The target was a bacterial DUF4255 domain-containing protein: MTPLDLLEALKAYCEEITKDMRLLVRVQKNSTQAAERPPAVFVGNLPDKESEKKAAPYILLKLLTGKDDNEESICRVRIICVTFSEDKQENYIQCLNLLTRIKTKLLEDVVVDSRFSCQKPIEFIVYDDDLEVYQIGEIMTIWEMQQVERDVRKYLT

The starting design was a 64-residue minibinder: HSSGGYSPEAQRVREAIKQAYHRSVADVIKNSDDRDELEDALDEAKNDFPDPELYNRVKERLAQ

Predicted structure:
């Protein structure tokens, strides 16, 4: 199992647990309605330069470190969330809600894709808002890569 | 207490958003004749990432 396998499993997991969320999207000037959608989920980097400004709301999965020890494999992944609103208080709440959804589901489920175990503690931060309409938050996660061999030894008499 | 400091990864995201904003406005100033695009850029330079120099440049384009 590789760190990329973890990141792709996390991408699918984050998409599933947030698919019912409606987060504000920056709309064109001529639109009279606010657009809302679930956050997009990206691994590593945003897809291109033109979409960087328009990508919000999103979740970005970044591998921080990976370490293989004799019997364990550990990965540290930062889960970065970015939300949009012209109202700063609303944006703070949106970002906190997104972070809380992810954190709560990880605490409930613990194991992702039947292979990756999210370790405690799960810490998060909502960053200071020196961006006017973008709010950034982050969840710091540690993952045990389950390198469990199939144990076919049955219980014997 | 609040450290408030961005992690290196979050800082890169923050800087990427700022750079994408500036590239978008600069490109509109240089290349667009679409009034709606120019008005969006004006609003961005005023409200999203305040930048008086870019704001004035977009305003000059709108004044024609």
């Amino acid at each position: 199992m590789t760190p990329l396998d973890l990141l792709e499993a996390l991408k699918a997991y984050c998409e599933e647990i947030t698919k019912d969320m409606r987060l504000l999207v920056r709309v064109q000037k001529n639109s009279t309605q606010a657009a809302e959608r679930p956050p997009a989920v990206f691994v590593g980097n945003l897809p291109d330069k033109e979409s960087e400004k328009k990508a919000a709301p999103y979740i970005l999965l970044k591998l921080l470190t990976g370490k293989d020890d004799n019997e364990e494999s550990i990965c540290r992944v930062r889960i970065i969330c970015v939300t949009f609103s012209e109202d700063k208080q609303e944006n703070y709440i949106q970002c906190l809600n997104l972070l809380t959804r992810i954190k709560t589901k990880l605490l409930e489920d613990v194991v992702v894709d039947s292979r990756f175990s999210c370790q405690k503690p799960i810490e998060f931060i909502v960053y200071d808002d020196d961006l006017e309409v973008y709010q950034i938050g982050e969840i710091m996660t540690i993952w045990e890569m389950q390198q469990v061999e199939r144990d076919v030894r049955k219980y014997l008499t | 207490h609040s450290s408030g400091g961005y992690s290196p990864e979050a800082q890169r995201v923050r800087e990427a958003i700022k750079q994408a904003y500036h590239r978008s406005v600069a490109d509109v100033i240089k290349n667009s004749d679409d009034r709606d695009e120019l008005e969006d850029a004006l609003d961005e330079a005023k409200n999203d990432f305040p930048d008086p120099e870019l704001y004035n440049r977009v305003k000059e384009r709108l004044a024609q």

The site in question was a patch of target strands, including Ile80 and Ile136, bordered by a short helix carrying Lys53 and by loops around Arg26 and Asp130. Every structure and outcome here came from prediction, and no affinity was measured. The starting binder had no reliable placement on the target. Mutations always refer to the binder.

In the first round, E9L/A20K/P50Y reduced predicted binding. It replaced an acid and an alanine in the first helix, and a loop proline. Neither version docked convincingly, so there were no contacts to explain the drop.

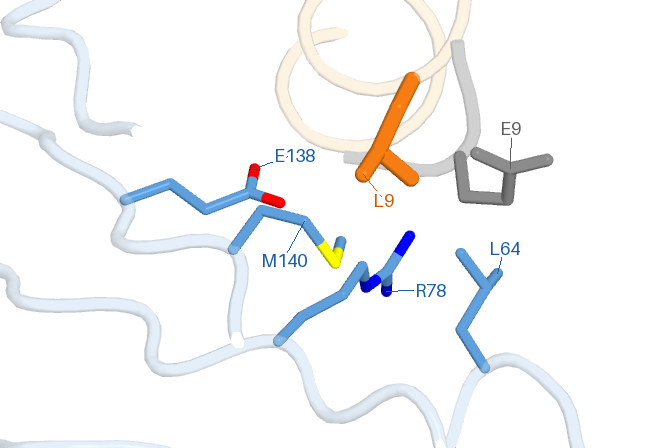
E9L near target Leu64, Arg78 and Glu138, with the earlier binder superposed, the old side chain gray, the new one orange and target residues blue. These views use one predicted model apiece and draw its polar contacts as dashes; the text goes by what most predictions agree on, which may be fewer bonds.

Next, Y6N/A20V made the binder bind worse in the prediction. It removed a loop aromatic and put a branched side chain in the first helix, but the placement remained uncertain, as did the cause.

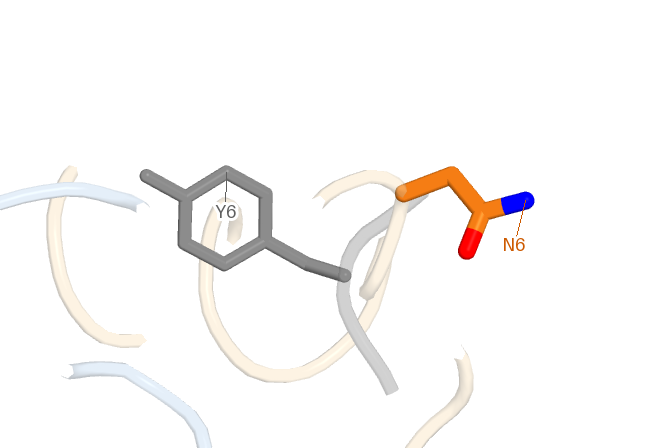
Y6N with the earlier binder superposed and no target residue near enough to draw.

The A20N form was predicted to perform on a par with the starting design. An amide here was not enough to settle the binder, and the original sequence remained the working design.

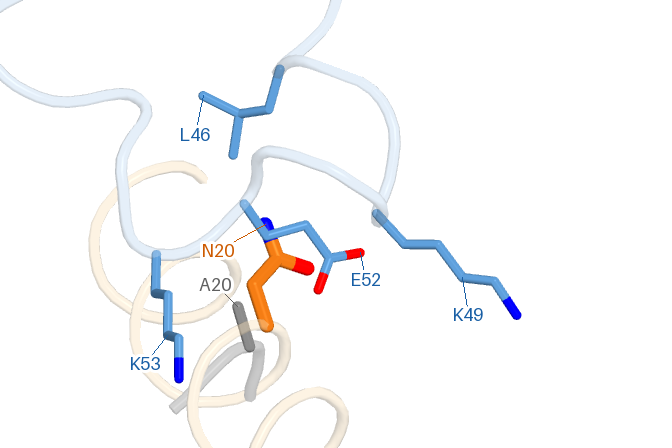
A20N beside target Lys49, Glu52 and Lys53.

E9D/D48E rendered the binder stickier in the model, and became the working design. Now there was an interface to read. Binder Asp9, in the first helix, formed salt bridges with target Lys62 and Arg78. Glu48, in the second, paired with target Arg26 and lay against Val133, although the target's like-charged Glu86 was close. Both mutations kept their charge, suggesting that reach mattered, but neither was tested alone.

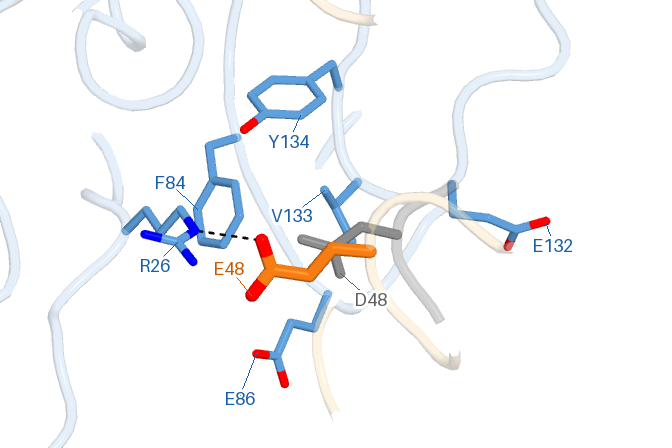
D48E among target Arg26, Glu86, Val133 and Tyr134.

The S7G/A16V/E44D variant was likely to bind far less avidly, and it no longer docked reliably. Binder Ser7 had hydrogen-bonded to target Glu138 and, through the backbone, to Tyr127, while Glu44 had paired with target Arg26 and Lys53. Ala16 had only grazed target Glu52. Losing the serine hydroxyl was a plausible cost, though inseparable from the other changes.

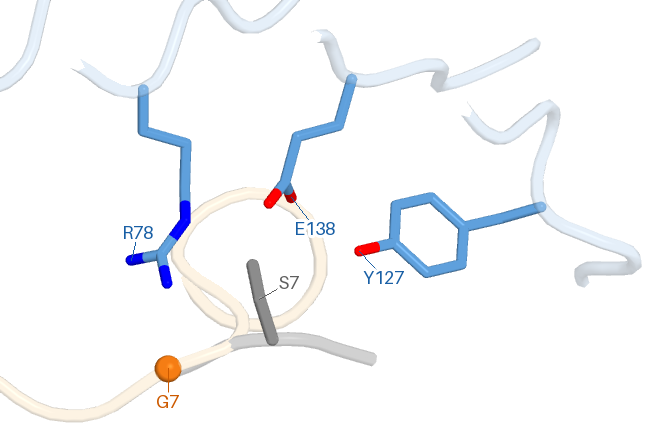
S7G near target Arg78, Tyr127 and Glu138, with the variant overlaid on the earlier pose.

R12V/A16S/E39K reduced predicted binding and also left the placement uncertain. Binder Arg12 had sat near the like-charged target Lys62, Ala16 had made little contact, and Glu39 none that lasted. Removing a repulsion should have helped, so the contacts did not account for this result.

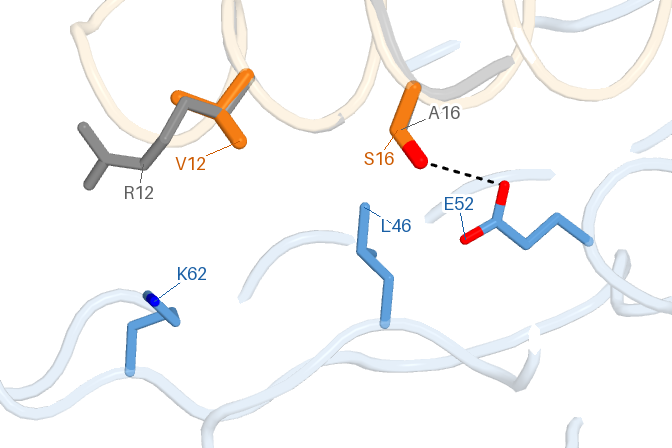
A16S and R12V near target Leu46, Glu52 and Lys62.

A20S improved the binder's predicted binding and was carried forward. Binder Ala20 had simply rested against target Lys53, whereas serine hydrogen-bonded to that residue's backbone. A small hydroxyl apparently suited this close approach. The earlier lysine, valine and asparagine had been tried before the binder had a settled position, so they were not direct comparisons.

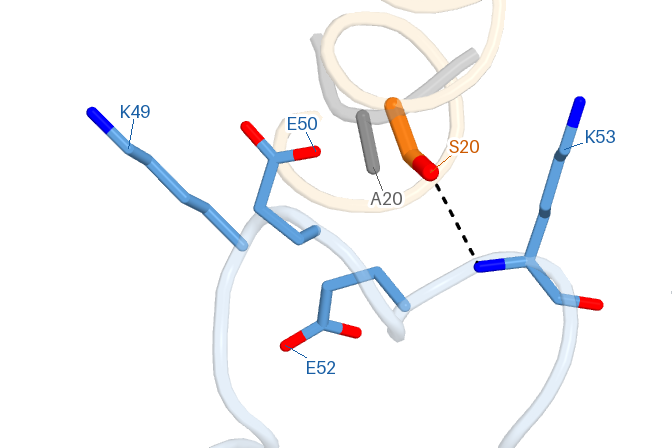
A20S beside target Glu50, Glu52 and Lys53.

The A16G/R23Y form was predicted to outperform the working design, and replaced it. Gly16 still brushed target Glu52 but no longer Leu46, and Tyr23, like the arginine before it, made no lasting contact. Elsewhere, binder Phe49 gained packing against target Leu131, while Val13 lost it with Leu46. The benefit may have come from a shift in how the helices sat.

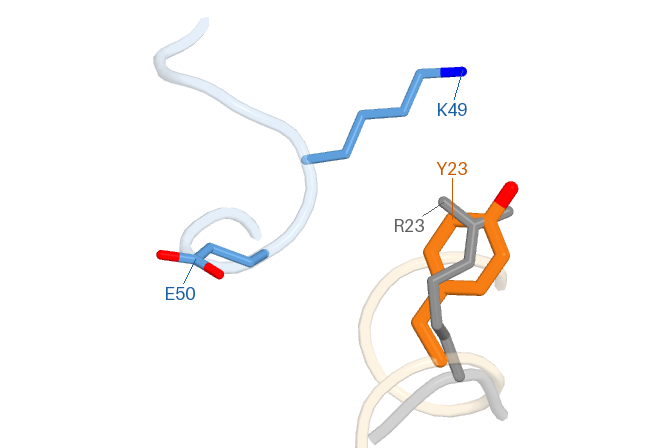
R23Y near target Lys49 and Glu50.

R14V/Y23P/E48M left the binder far less sticky in the model, with no dependable placement. It removed the salt bridges from binder Arg14 to target Asp130 and from Glu48 to target Arg26. It also put proline, which lacks a backbone hydrogen-bond donor, into the first helix. Any of these could have contributed.

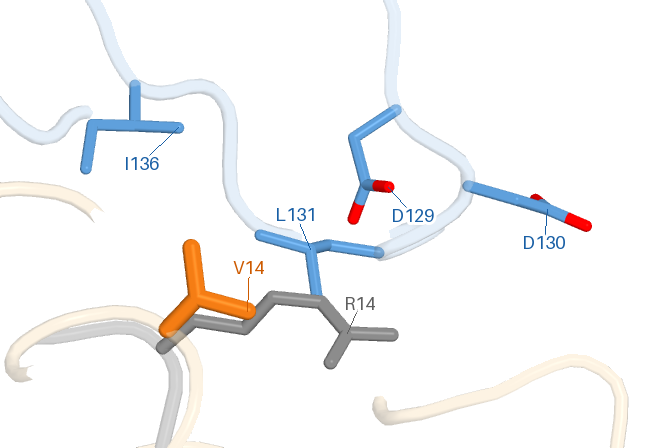
R14V near target Asp130, Leu131 and Ile136.

The A10Y/R12Y/V13Y/S20H variant was likely to bind much less avidly, and again could not be placed reliably. Binder Ala10 had lain against target Tyr127, Val13 had skimmed strand residues such as Ile80 and Ile136, and Ser20 had bonded to the Lys53 backbone. Rings at these positions, along with another replacing Arg12, probably crowded the face of the helix.

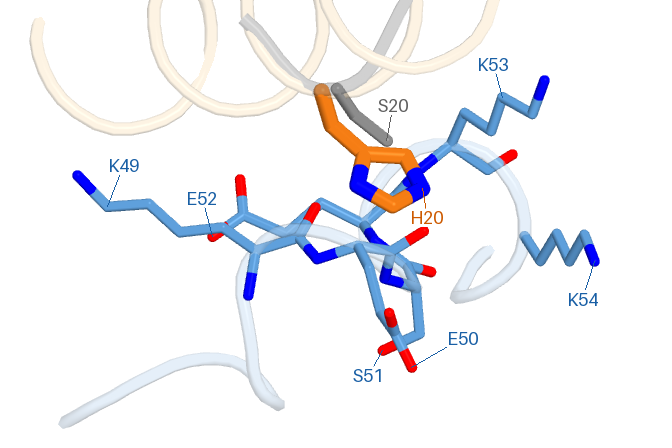
S20H near target Glu50, Glu52 and Lys53, with the variant overlaid on the earlier pose.

G4M/R14K/Y23R/V28A boosted predicted binding and gave the next working design. Binder Lys14 preserved arginine's salt bridge to target Asp130 and its packing on Leu131. The restored Arg23 grazed target Glu52, while Met4 and Ala28 made no lasting contact. Binder Val13 now packed against target Ile136, but the gain could not be assigned to one mutation.

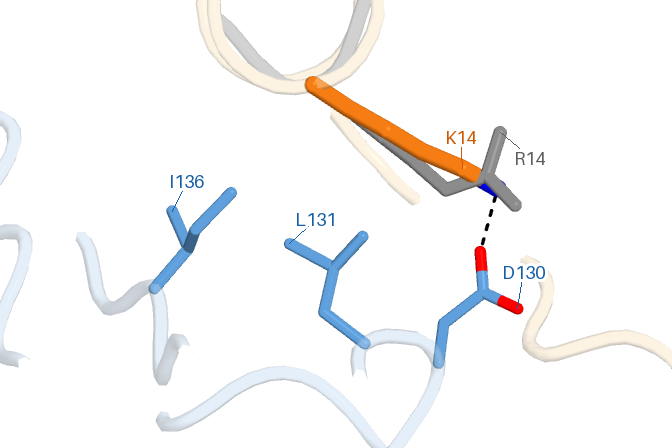
R14K beside target Asp130, Leu131 and Ile136.

G5P made no real difference to predicted binding and was not kept. Proline, like glycine, only brushed target Tyr127 from the binder's opening loop. Binder Met4 came to rest on target Ile125, and Glu48 was no longer close to target Glu86, without evident benefit.

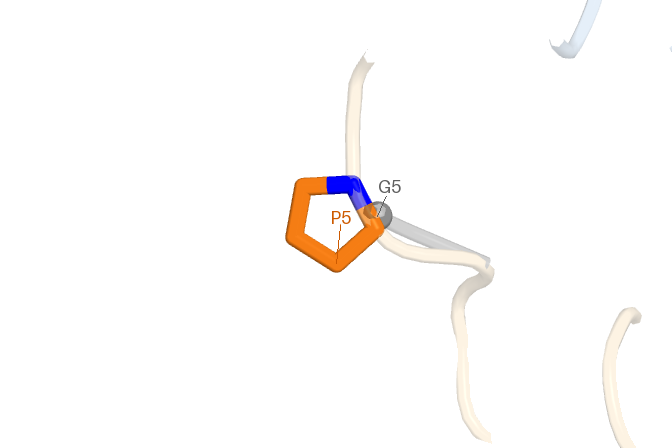
G5P, with no target residue near enough to draw.

The G5P/P8E/Y21V form performed better than the working design in the prediction, and was adopted. Pro5 still brushed target Tyr127, and Glu8 gave up proline's light touch on Arg78. Val21 kept tyrosine's packing against target Lys53 but lost its packing and hydrogen bond with Tyr134. Meanwhile, binder Met4 met target Ile125, Ser24 settled against Lys53, and Val13 moved from Ile136 to Ile80, which Asp9 left. Since G5P alone had been neutral, the gain probably needed at least one of the other mutations, perhaps by reseating the first helix.

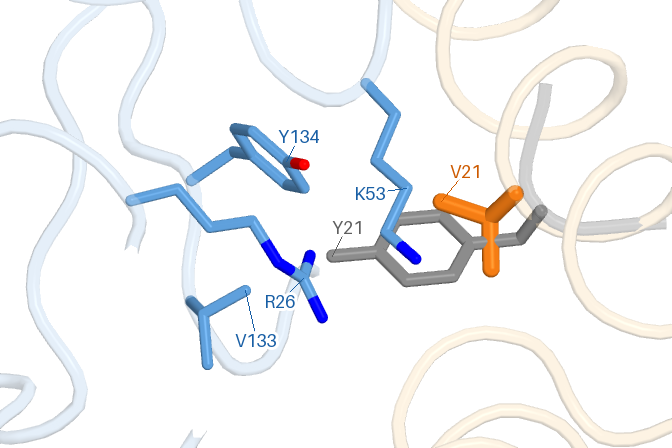
Y21V among target Arg26, Lys53, Val133 and Tyr134.

M4S/A10V/N47D/E48G rendered the binder far less sticky in the model. Binder Val10 added packing with target Ile80 and Ile136, but Ser4 lost Ile125, and Gly48 lost the salt bridges to target Arg26 and Lys29. Asp47 touched target Val133 while bringing negative charge near Glu86. Binder Ser7 also lost its backbone bond to target Tyr127, and Phe49 left Tyr134. New contacts, including one from binder Glu39 to target Lys29, apparently could not compensate.

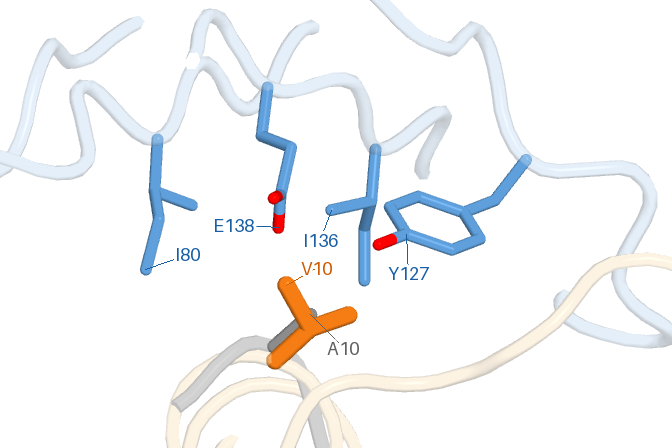
A10V beside target Ile80, Tyr127 and Ile136.

The K14V/E44D/Q64N variant was expected to bind far less avidly. Binder Val14 packed against target Leu131 and Ile136 but could not pair with Asp130. Asp44 kept the salt bridges to target Arg26 and Lys53, and the terminal residue stayed out of contact. Binder Phe49 lost both target Leu131 and Tyr134, although Tyr6 and Ile17 gained contacts. The missing charge at 14 was a likely cause, though neither valine there nor aspartate at 44 was ever tested alone.

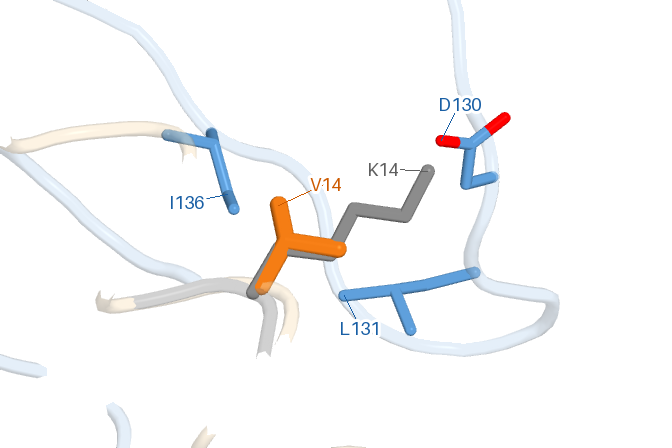
K14V beside target Asp130, Leu131 and Ile136.

R23Y/E48D sharply reduced predicted binding. Binder Tyr23 traded arginine's hydrogen bond to the target Lys49 backbone for packing on Glu50. Asp48 kept the salt bridge to target Arg26 and bonded to Tyr134, but lost Lys29. Nearby, binder Glu44 lost target Arg26, Phe49 lost Tyr134, and Ser24 lost its hydrogen bond to Lys53. Tyr23 had earlier been part of an improvement, so the shorter acid was the stronger suspect, perhaps by pulling this network out of register.

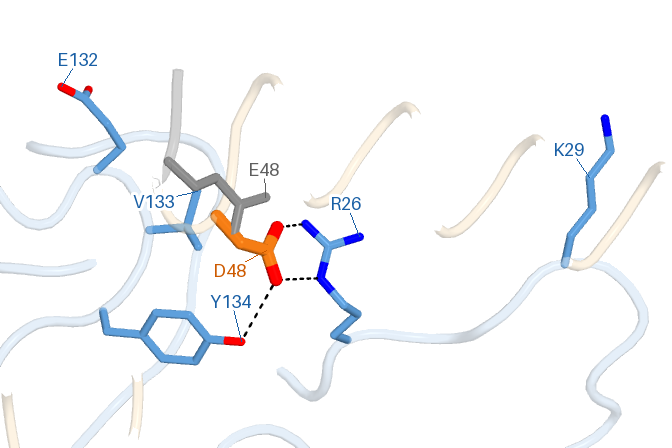
E48D among target Arg26, Lys29, Val133 and Tyr134.

D40E left predicted binding about the same and was not kept. In the second helix, binder Glu40 retained aspartate's packing against target Lys29, touched Gln28 and added a salt bridge to Arg26. That arginine already had acidic partners, so another may have added little.

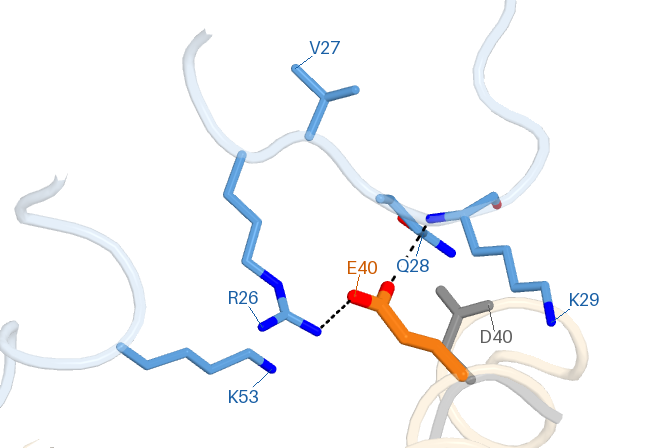
D40E near target Arg26, Gln28 and Lys29.

The best design was therefore the one that took up G5P/P8E/Y21V. It had a confidently modelled interface and was predicted to bind far better than the start: HSSMPYSEDAQRVKEGIKQSVHRSVADAIKNSDDRDELEDALDEAKNEFPDPELYNRVKERLAQ

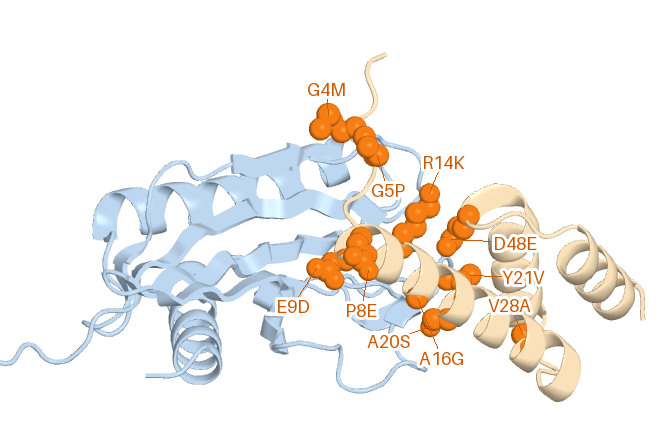
The final complex, with the target pale blue, the binder pale orange and side chains that differ from the start as orange spheres.

So what did this target want from a binder? The predictions favored complementary charges around a closely fitted first helix. On the binder, that meant aspartate at 9 facing target Arg78, lysine or arginine at 14 facing Asp130, and acids along the second helix. There, Glu44 paired with target Arg26 and Lys53, and Glu48 with Arg26 and Lys29.

Between the charges, the models favored modest hydrophobic side chains, with binder Ala10, Val13, Ile17 and Val21 against target Tyr127, Ile80, Tyr134 and Lys53 respectively. Binder Phe49 covered target Leu131 and Tyr134, and the opening loop contributed Met4 and Tyr6 for packing and Ser7 for hydrogen bonds. The clearest single lesson was serine at 20, small enough to approach the target's backbone and able to bond to it.

The predictions disfavored variants that loaded the first helix with rings, put proline in its middle, removed the charge at 14, or shortened the acids at 44 or 48, although those changes always came with others. Extra contacts alone did not guarantee better predicted binding.